The binder covered a long, mostly helical surface of a DUF2730 domain-containing protein from Streptosporangium, where nonpolar side chains lay among charged ones. It was a 74-residue minibinder that met this surface mainly through its second and third helices.

Target sequence: MPDVATKSTVQRVVDLEAWAFRTGEDLADIKETLHDLPKIIREEVMTYTAPMFEEIMNRMATKEDLSALSTKVDGLETKVDNLDSKVGNLEMRMNTRMDSLEGRMESMEGRMDSMEGKLDLILTKLG

Starting binder: SDEEDREIARLLDELERLLNELAKVEGEDGEEVRAYRRIYEKAKKNGAPAEILREMIKTVRLLIQVFEIEKALA

Co-folded model of the target and the binder:
């Protein structure tokens, strides 16, 4: 049975490089996802929410339909609450993932520094 | 009523403050800040119920957060 503690230093460097490559790809995927959600939220606000506010303001100038206004206000409240939840969830997910990725990258940098030091020591002994 | 009028005035002041904050984060010529400033001016001119102003405040706060997130990802 292979024992991780008994792997050669060269094999451990190869394993870390593969892990670093996969981690880099995961970071890129996470960044892409996080970049798209803010744009989608902004577009939803501008496509739906802003025109609803503007229509309400225009109808306030006429003051002819208080019942219809009340219904539109209820609908707008629901939509704003849904957007607030989406932004809160996006912010939490972004912070959690960035903290996790930063921790994983710091750990990998430490392992690579340690392995480089071991390789330098080995090369010095061979020299 | 006088209480409602005072509340509306307070909400308009808060909304103006938030729109200035949004302009700092997005830029003065940003699509969102321009649209919501236009809507704000209509709300001042035509009168708006406090409930509507509160929803506008929530929306502008959301936009500020969204732009702050986008800056953090840049």
């Amino acid at each position: 049975m292979p024992d991780v503690a008994t792997k050669s230093t060269v094999q451990r460097v190869v394993d870390l490089e593969a892990w670093a490559f996969r981690t880099g790809e995961d970071l890129a995927d996470i960044k892409e996802t996080l970049h798209d959600l803010p744009k989608i939220i902004r577009e939803e606000v501008m496509t739906y929410t802003a025109p609803m506010f503007e229509e309400i303001m225009n109808r306030m100038a006429t003051k002819e339909d208080l019942s219809a206004l009340s219904t539109k206000v209820d609908g707008l409240e629901t939509k704003v609450d849904n957007l607030d939840s989406k932004v809160g969830n996006l912010e939490m997910r972004m912070n959690t993932r960035m903290d996790s990725l930063e921790g994983r990258m710091e750990s990998m940098e430490g392992r690579m520094d340690s392995m480089e030091g071991k390789l330098d020591l080995i090369l010095t002994k061979l020299g | 009523s006088d209480e409602e009028d005072r509340e509306i005035a307070r909400l308009l002041d808060e909304l103006e403050r938030l729109l200035n904050e949004l302009a700092k984060v997005e830029g003065e010529d940003g699509e969102e800040v321009r649209a919501y400033r236009r809507i704000y001016e209509k709300a001042k001119k035509n009168g708006a119920p406090a409930e509507i102003l509160r929803e506008m405040i929530k929306t502008v706060r959301l936009l500020i957060q969204v732009f702050e997130i986008e800056k953090a990802l840049a």

All structures and effects described here were computed, and none was confirmed by experiment. Each variant carried one or two swaps in the binder and was compared with the reference, the best design up to that point.

## Variant 1: position 59

Consider tyrosine in place of Thr59, in helix 3: it left predicted binding about the same. Threonine had touched target Phe53, and the larger ring also reached Thr49. Helix 2, however, lost contacts with target Val45, Met46 and Met57, which may have offset the gain. The starting design remained the reference.

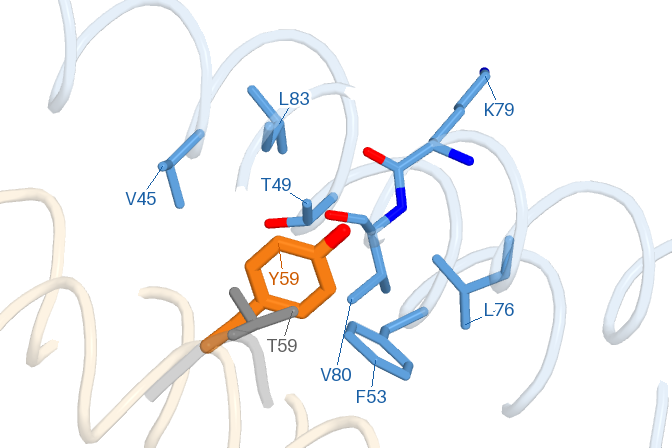
Tyrosine (orange) in place of Thr59 (gray), with target residues including Thr49 and Phe53 in blue. Throughout, dashed lines are the polar contacts of just the one model drawn; the text counts only contacts that most of the models share.

## Variant 2: positions 32 and 46

Leucine in place of Glu32 and tyrosine in place of Asn46, both in helix 2, yielded a binder predicted to grip about as firmly as the reference. Leucine lay against target Arg42 and Met46 but gave up the salt bridge to Arg42. Tyrosine exchanged a hydrogen bond to the backbone of target Met57 for contact with Ala61. Neither swap was kept.

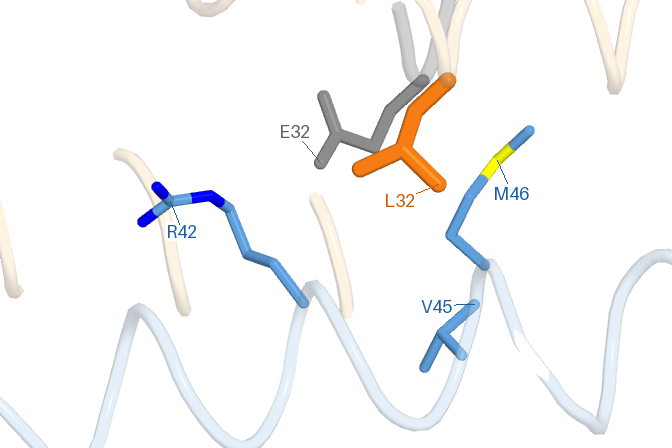
Leucine in place of Glu32, near target Arg42, Val45 and Met46.

## Variant 3: positions 43 and 65

With aspartate in place of Ala43 and leucine in place of Gln65, the target was expected to be bound about as well as before. Leucine gave position 65, in helix 3, a new contact with target Val80. Aspartate only grazed target Met57, where alanine had rested, and binder Lys42 lost its salt bridge to target Glu54. Gains and losses perhaps cancelled, and the reference stood.

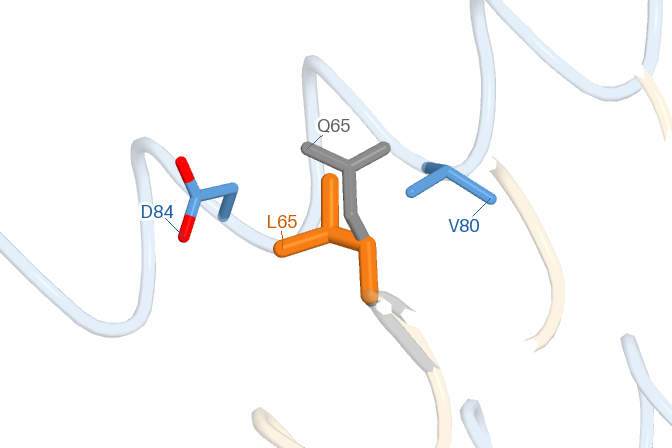
Leucine in place of Gln65, overlaid near target Val80 and Asp84.

## Variant 4: position 51

The computed effect of aspartate in place of Glu51 was roughly neutral. This helix 3 glutamate had no consistent partner, and the shorter acid merely brushed target Leu66, so little seemed to be at stake. Glutamate stayed.

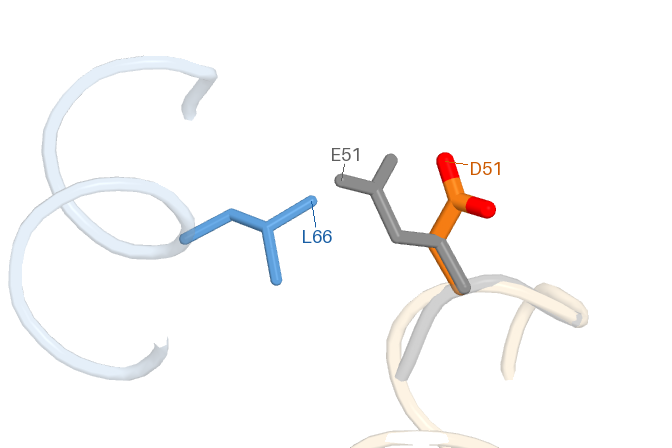
Aspartate in place of Glu51, overlaid near target Leu66.

## Variant 5: positions 39 and 63

Set against the reference, the variant with histidine in place of Ile39 and proline in place of Leu63 was predicted to bind more weakly. It could not be placed reliably on the target. Ile39 had rested on target Ala50, Phe53 and Met57, and Leu63 on target Val45. Proline may have distorted helix 3, and histidine may have suited the nonpolar patch poorly, but their effects could not be separated. Both were discarded.

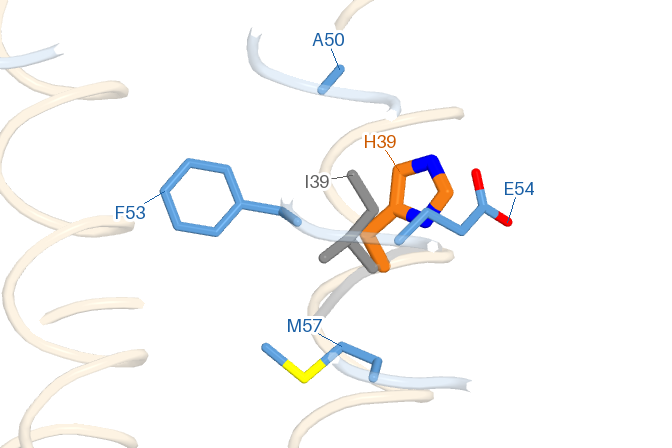
Histidine in place of Ile39, overlaid near target Ala50, Phe53, Glu54 and Met57.

## Variant 6: position 31

Judged against the reference, tryptophan in place of Glu31 conferred no clear change in modelled binding. From helix 2, both side chains leaned on target Met46. Nearby contacts shifted, but the large ring found no additional partner and was not retained.

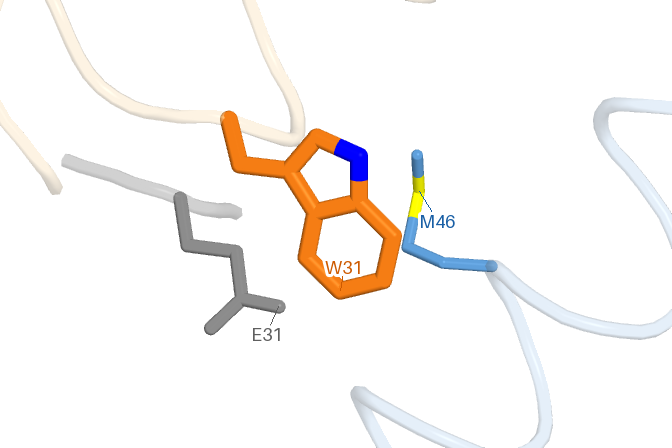
Tryptophan in place of Glu31, beside target Met46.

## Variant 7: position 31

Consider next isoleucine in place of Glu31: predicted binding again hardly moved. Isoleucine scarcely reached target Met46, and two contacts elsewhere lapsed. Three very different side chains had now fared alike, suggesting a permissive position. Glutamate remained.

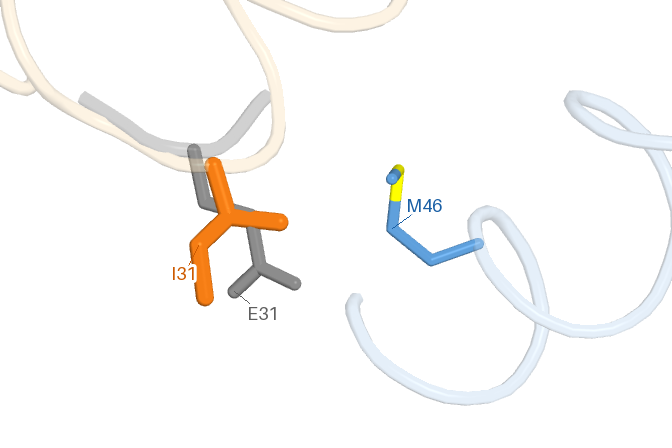
Isoleucine in place of Glu31, beside target Met46.

## Variant 8: positions 32 and 66

Glutamine in place of Glu32 and methionine in place of Val66 yielded a binder expected to grip less firmly. Its position on the target was uncertain. Glu32 had paired with target Arg42, while Val66, in helix 3, had nestled against target Pro38, Ile41 and Arg42. Variant 2 had tolerated losing that salt bridge, so crowding by methionine was a plausible, unproven cause. Both swaps were dropped.

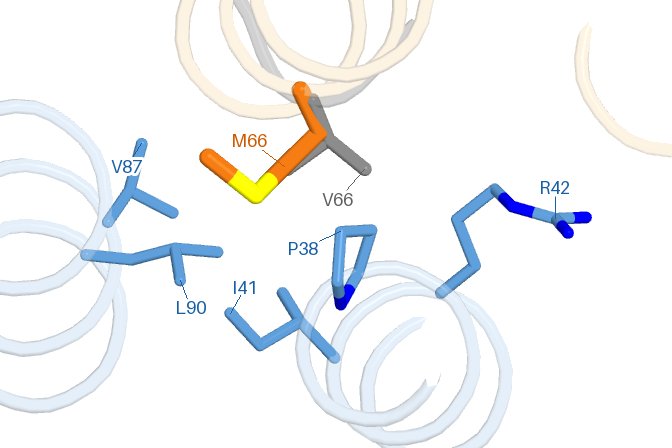
Methionine in place of Val66, overlaid near target Pro38, Ile41 and Arg42.

## Variant 9: position 65

With arginine in place of Gln65, the target was predicted to be bound better than by the reference. Glutamine had made no lasting contact, whereas arginine lay along target Val80 and formed salt bridges with Asp81 and Asp84. Leucine had also reached Val80 in variant 3, so the positive charge probably supplied the advantage. This variant became the reference.

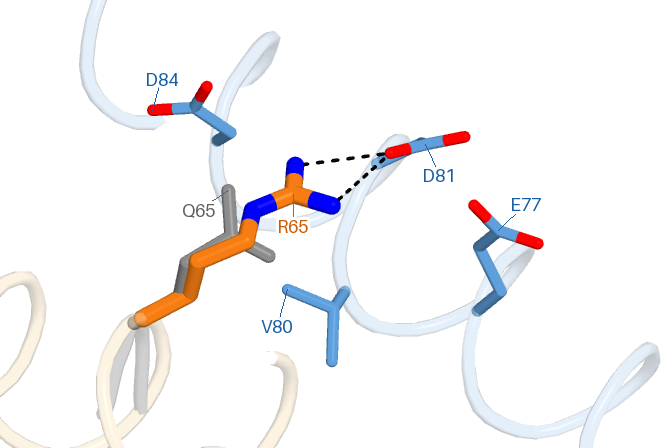
Arginine in place of Gln65, overlaid near target Val80, Asp81 and Asp84.

## Variant 10: positions 36 and 58

The joint effect of phenylalanine in place of Tyr36 and arginine in place of Lys58 on computed binding was positive. In helix 2, phenylalanine kept the contacts with target Val45, Ala50 and Phe53 while shedding hydrogen bonds to Thr49 and the Ala50 backbone. In helix 3, arginine, like lysine, touched target Val73 and paired with Asp74 and Glu77. New contacts appeared elsewhere with target Asn58, Ala61 and Leu66. Neither swap could be credited alone from this comparison, and both were carried forward.

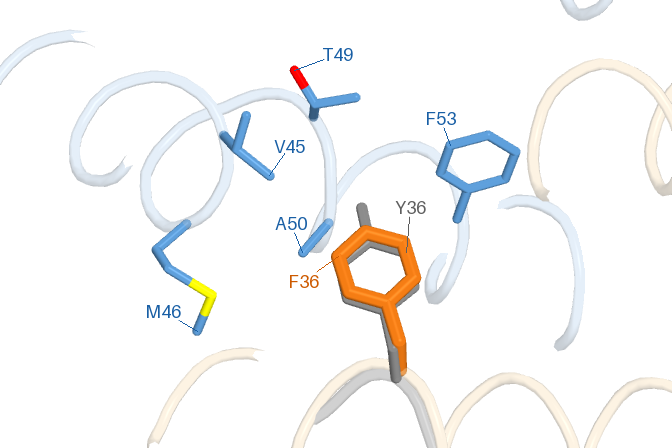
Phenylalanine in place of Tyr36, near target Val45, Thr49, Ala50 and Phe53.

## Variant 11: position 56

Compared with the new reference, the variant with isoleucine in place of Met56 bound more weakly in the prediction. Both side chains reached from helix 3 to target Phe53, but binder Ile52 lost its hold on that ring, and contacts with target Asn58 and Ala61 lapsed. Flexible methionine may have fitted better than a branched residue, and it stayed.

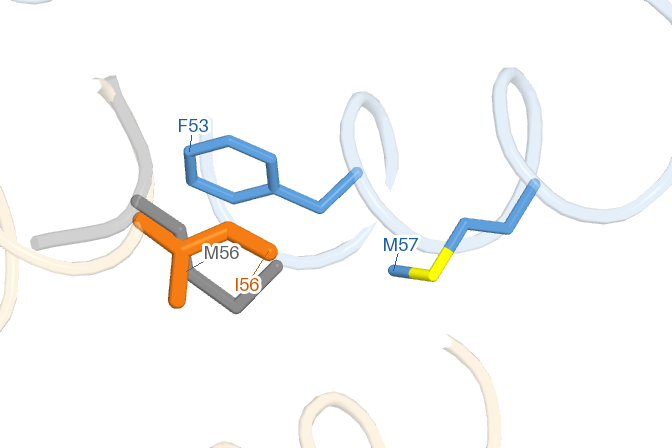
Isoleucine in place of Met56, near target Phe53 and Met57.

## Variant 12: positions 55 and 62

Judged against the reference, arginine in place of Glu55 and phenylalanine in place of Leu62 conferred greatly diminished predicted binding. Position 55 still touched target Phe53, Leu69 and Ser70. Position 62 kept target Leu76 and Glu77 but exchanged Val80 for Ile41, and contacts with Ala61, Leu66 and Leu69 were lost near the start of helix 3. Added bulk, reversed charge or both may have displaced that helix. Neither swap was kept.

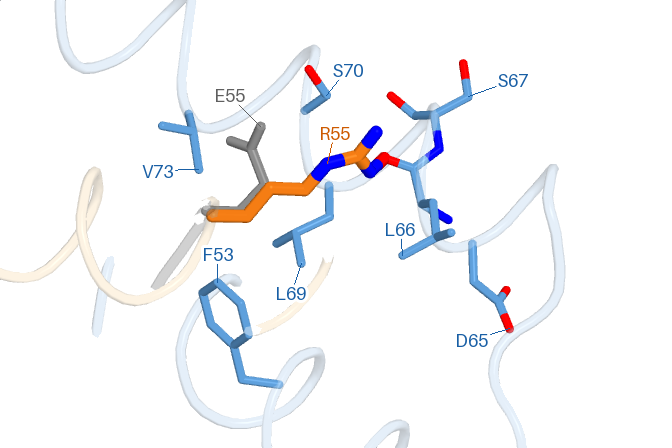
Arginine in place of Glu55, near target Phe53, Leu69 and Ser70.

## Variant 13: position 32

Take serine in place of Glu32: it made little difference to modelled binding. Serine lost the salt bridge to target Arg42 and only skimmed Met46. As in variant 2, that bridge appeared dispensable. The reference was unchanged.

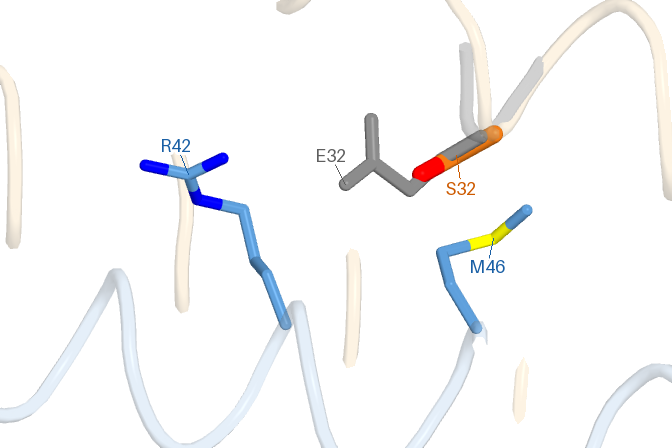
Serine in place of Glu32, near target Arg42 and Met46.

## Variant 14: position 39

Tryptophan in place of Ile39 yielded a binder predicted to hold the target less firmly. It kept contact with target Ala50, Phe53 and Met57, reached Met46 and hydrogen-bonded to Glu54. Yet its helix 2 neighbours suffered: Ala35 lost target Met46, and Phe36 lost target Val45 and Ala50. The bulky ring probably pushed them away, and isoleucine was retained.

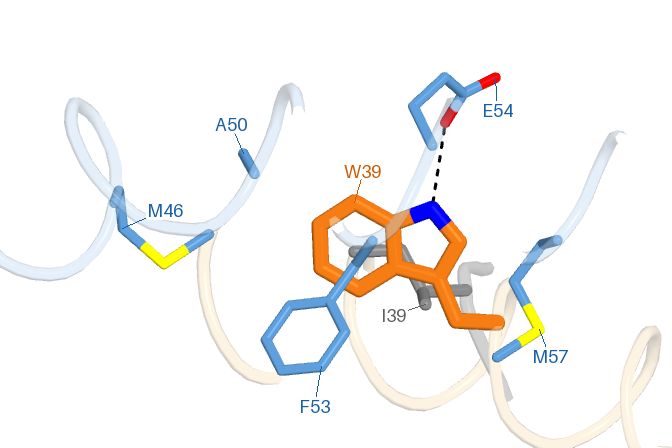
Tryptophan in place of Ile39, near target Met46, Phe53, Glu54 and Met57.

## Variant 15: position 72

With arginine in place of Ala72, the target was expected to be bound better. Alanine, near the end of helix 3, had lacked a regular partner. Arginine rested on target Val87 and formed salt bridges with Asp84 and Glu91, apparently repeating the chemistry of binder Arg65. This variant became the reference.

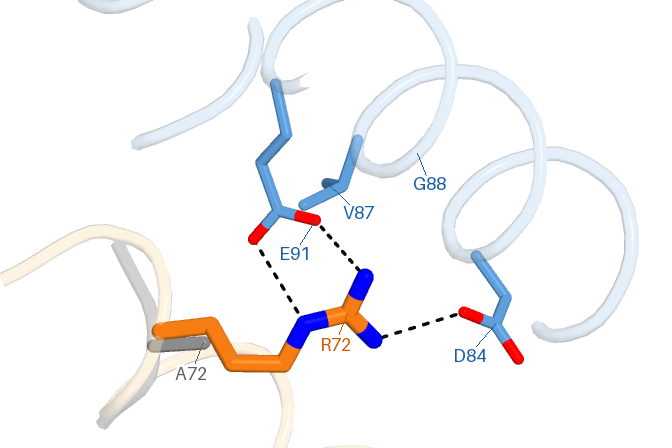
Arginine in place of Ala72, near target Asp84, Val87 and Glu91.

## Variant 16: position 36

The predicted effect of tyrosine in place of Phe36 was negative. The hydroxyl restored hydrogen bonds to target Thr49 and the Ala50 backbone, but the ring left Val45, and binder Ile39 lost target Met57. This lone reversal supported keeping phenylalanine and suggested that nonpolar fit outweighed hydrogen bonding here.

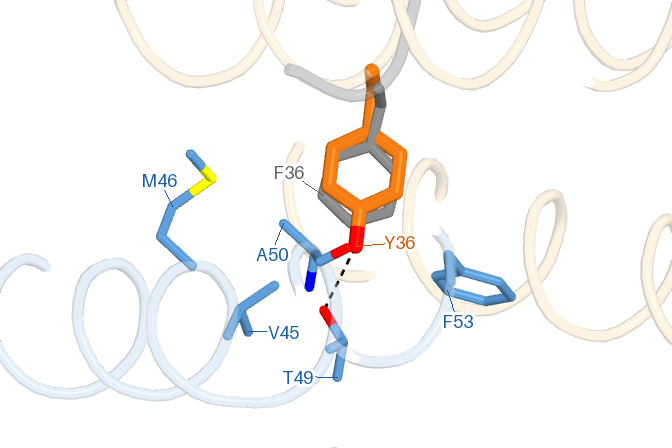
Tyrosine in place of Phe36, near target Val45, Thr49, Ala50 and Phe53.

## Variant 17: positions 36 and 69

Set against the reference, the variant with tyrosine in place of Phe36 and leucine in place of Ile69 was computed to bind far more weakly. Tyrosine behaved as in variant 16, so the deeper loss implicated leucine, at least in this pairing. Both isomers touched target Leu83, Asp84 and Val87 from helix 3, so their own contacts did not explain it, although distant contacts with target Leu66 and Leu69 lapsed. Both swaps were discarded.

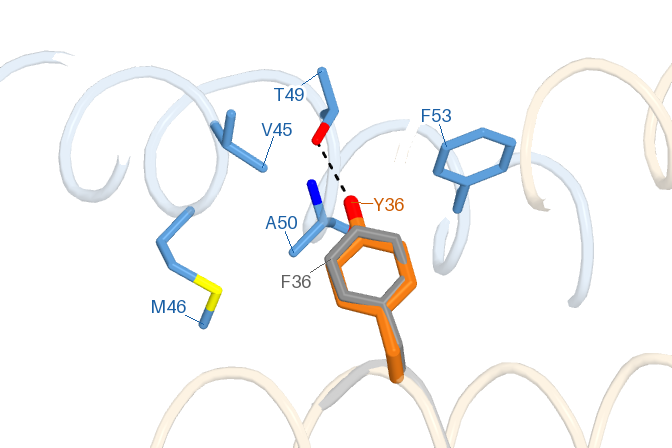
Tyrosine in place of Phe36 in the double variant, near target Thr49, Ala50 and Phe53.

## The resulting design

Variant 15 was the best overall, carrying Phe36, Arg58, Arg65 and Arg72. It was predicted to bind far better than the starting design, and its interface was modelled with confidence.

Final binder: SDEEDREIARLLDELERLLNELAKVEGEDGEEVRAFRRIYEKAKKNGAPAEILREMIRTVRLLIRVFEIEKRLA

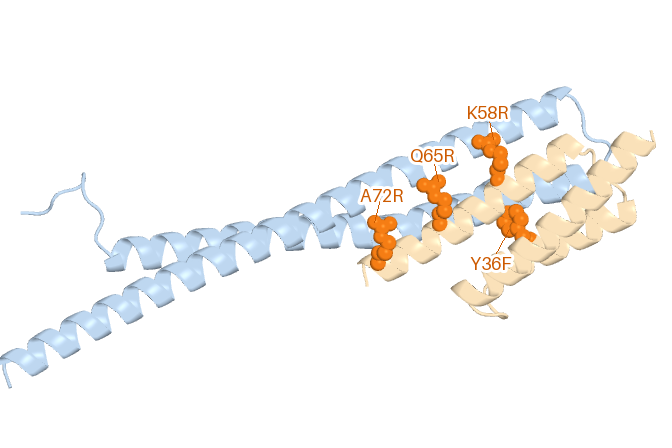
The final complex, with the target pale blue, the binder pale orange and side chains that differ from the start as orange spheres.

The predictions favored a binder that served two surfaces. The nonpolar stretch from target Val45 to Met57 was best met by binder Phe36, Ile39 and Met56, which joined Ile52 around target Phe53. The acidic stretch from target Asp74 to Glu91 suited long, positive side chains. Binder Arg58, Arg65 and Arg72 each lay on a valine and paired with two acids, although only the last two were shown individually to help. Between them, binder Leu62 and Ile69 supplied aliphatic packing, while positions 31 and 32 appeared tolerant.

The predictions disfavored tyrosine at binder position 36, tryptophan at 39, isoleucine at 56 and probably leucine at 69. They also disfavored three pairs whose members were not tested separately: His39 with Pro63, Gln32 with Met66, and especially Arg55 with Phe62. Overall, they favored reaching the target's acids from unused positions while preserving the close nonpolar fit.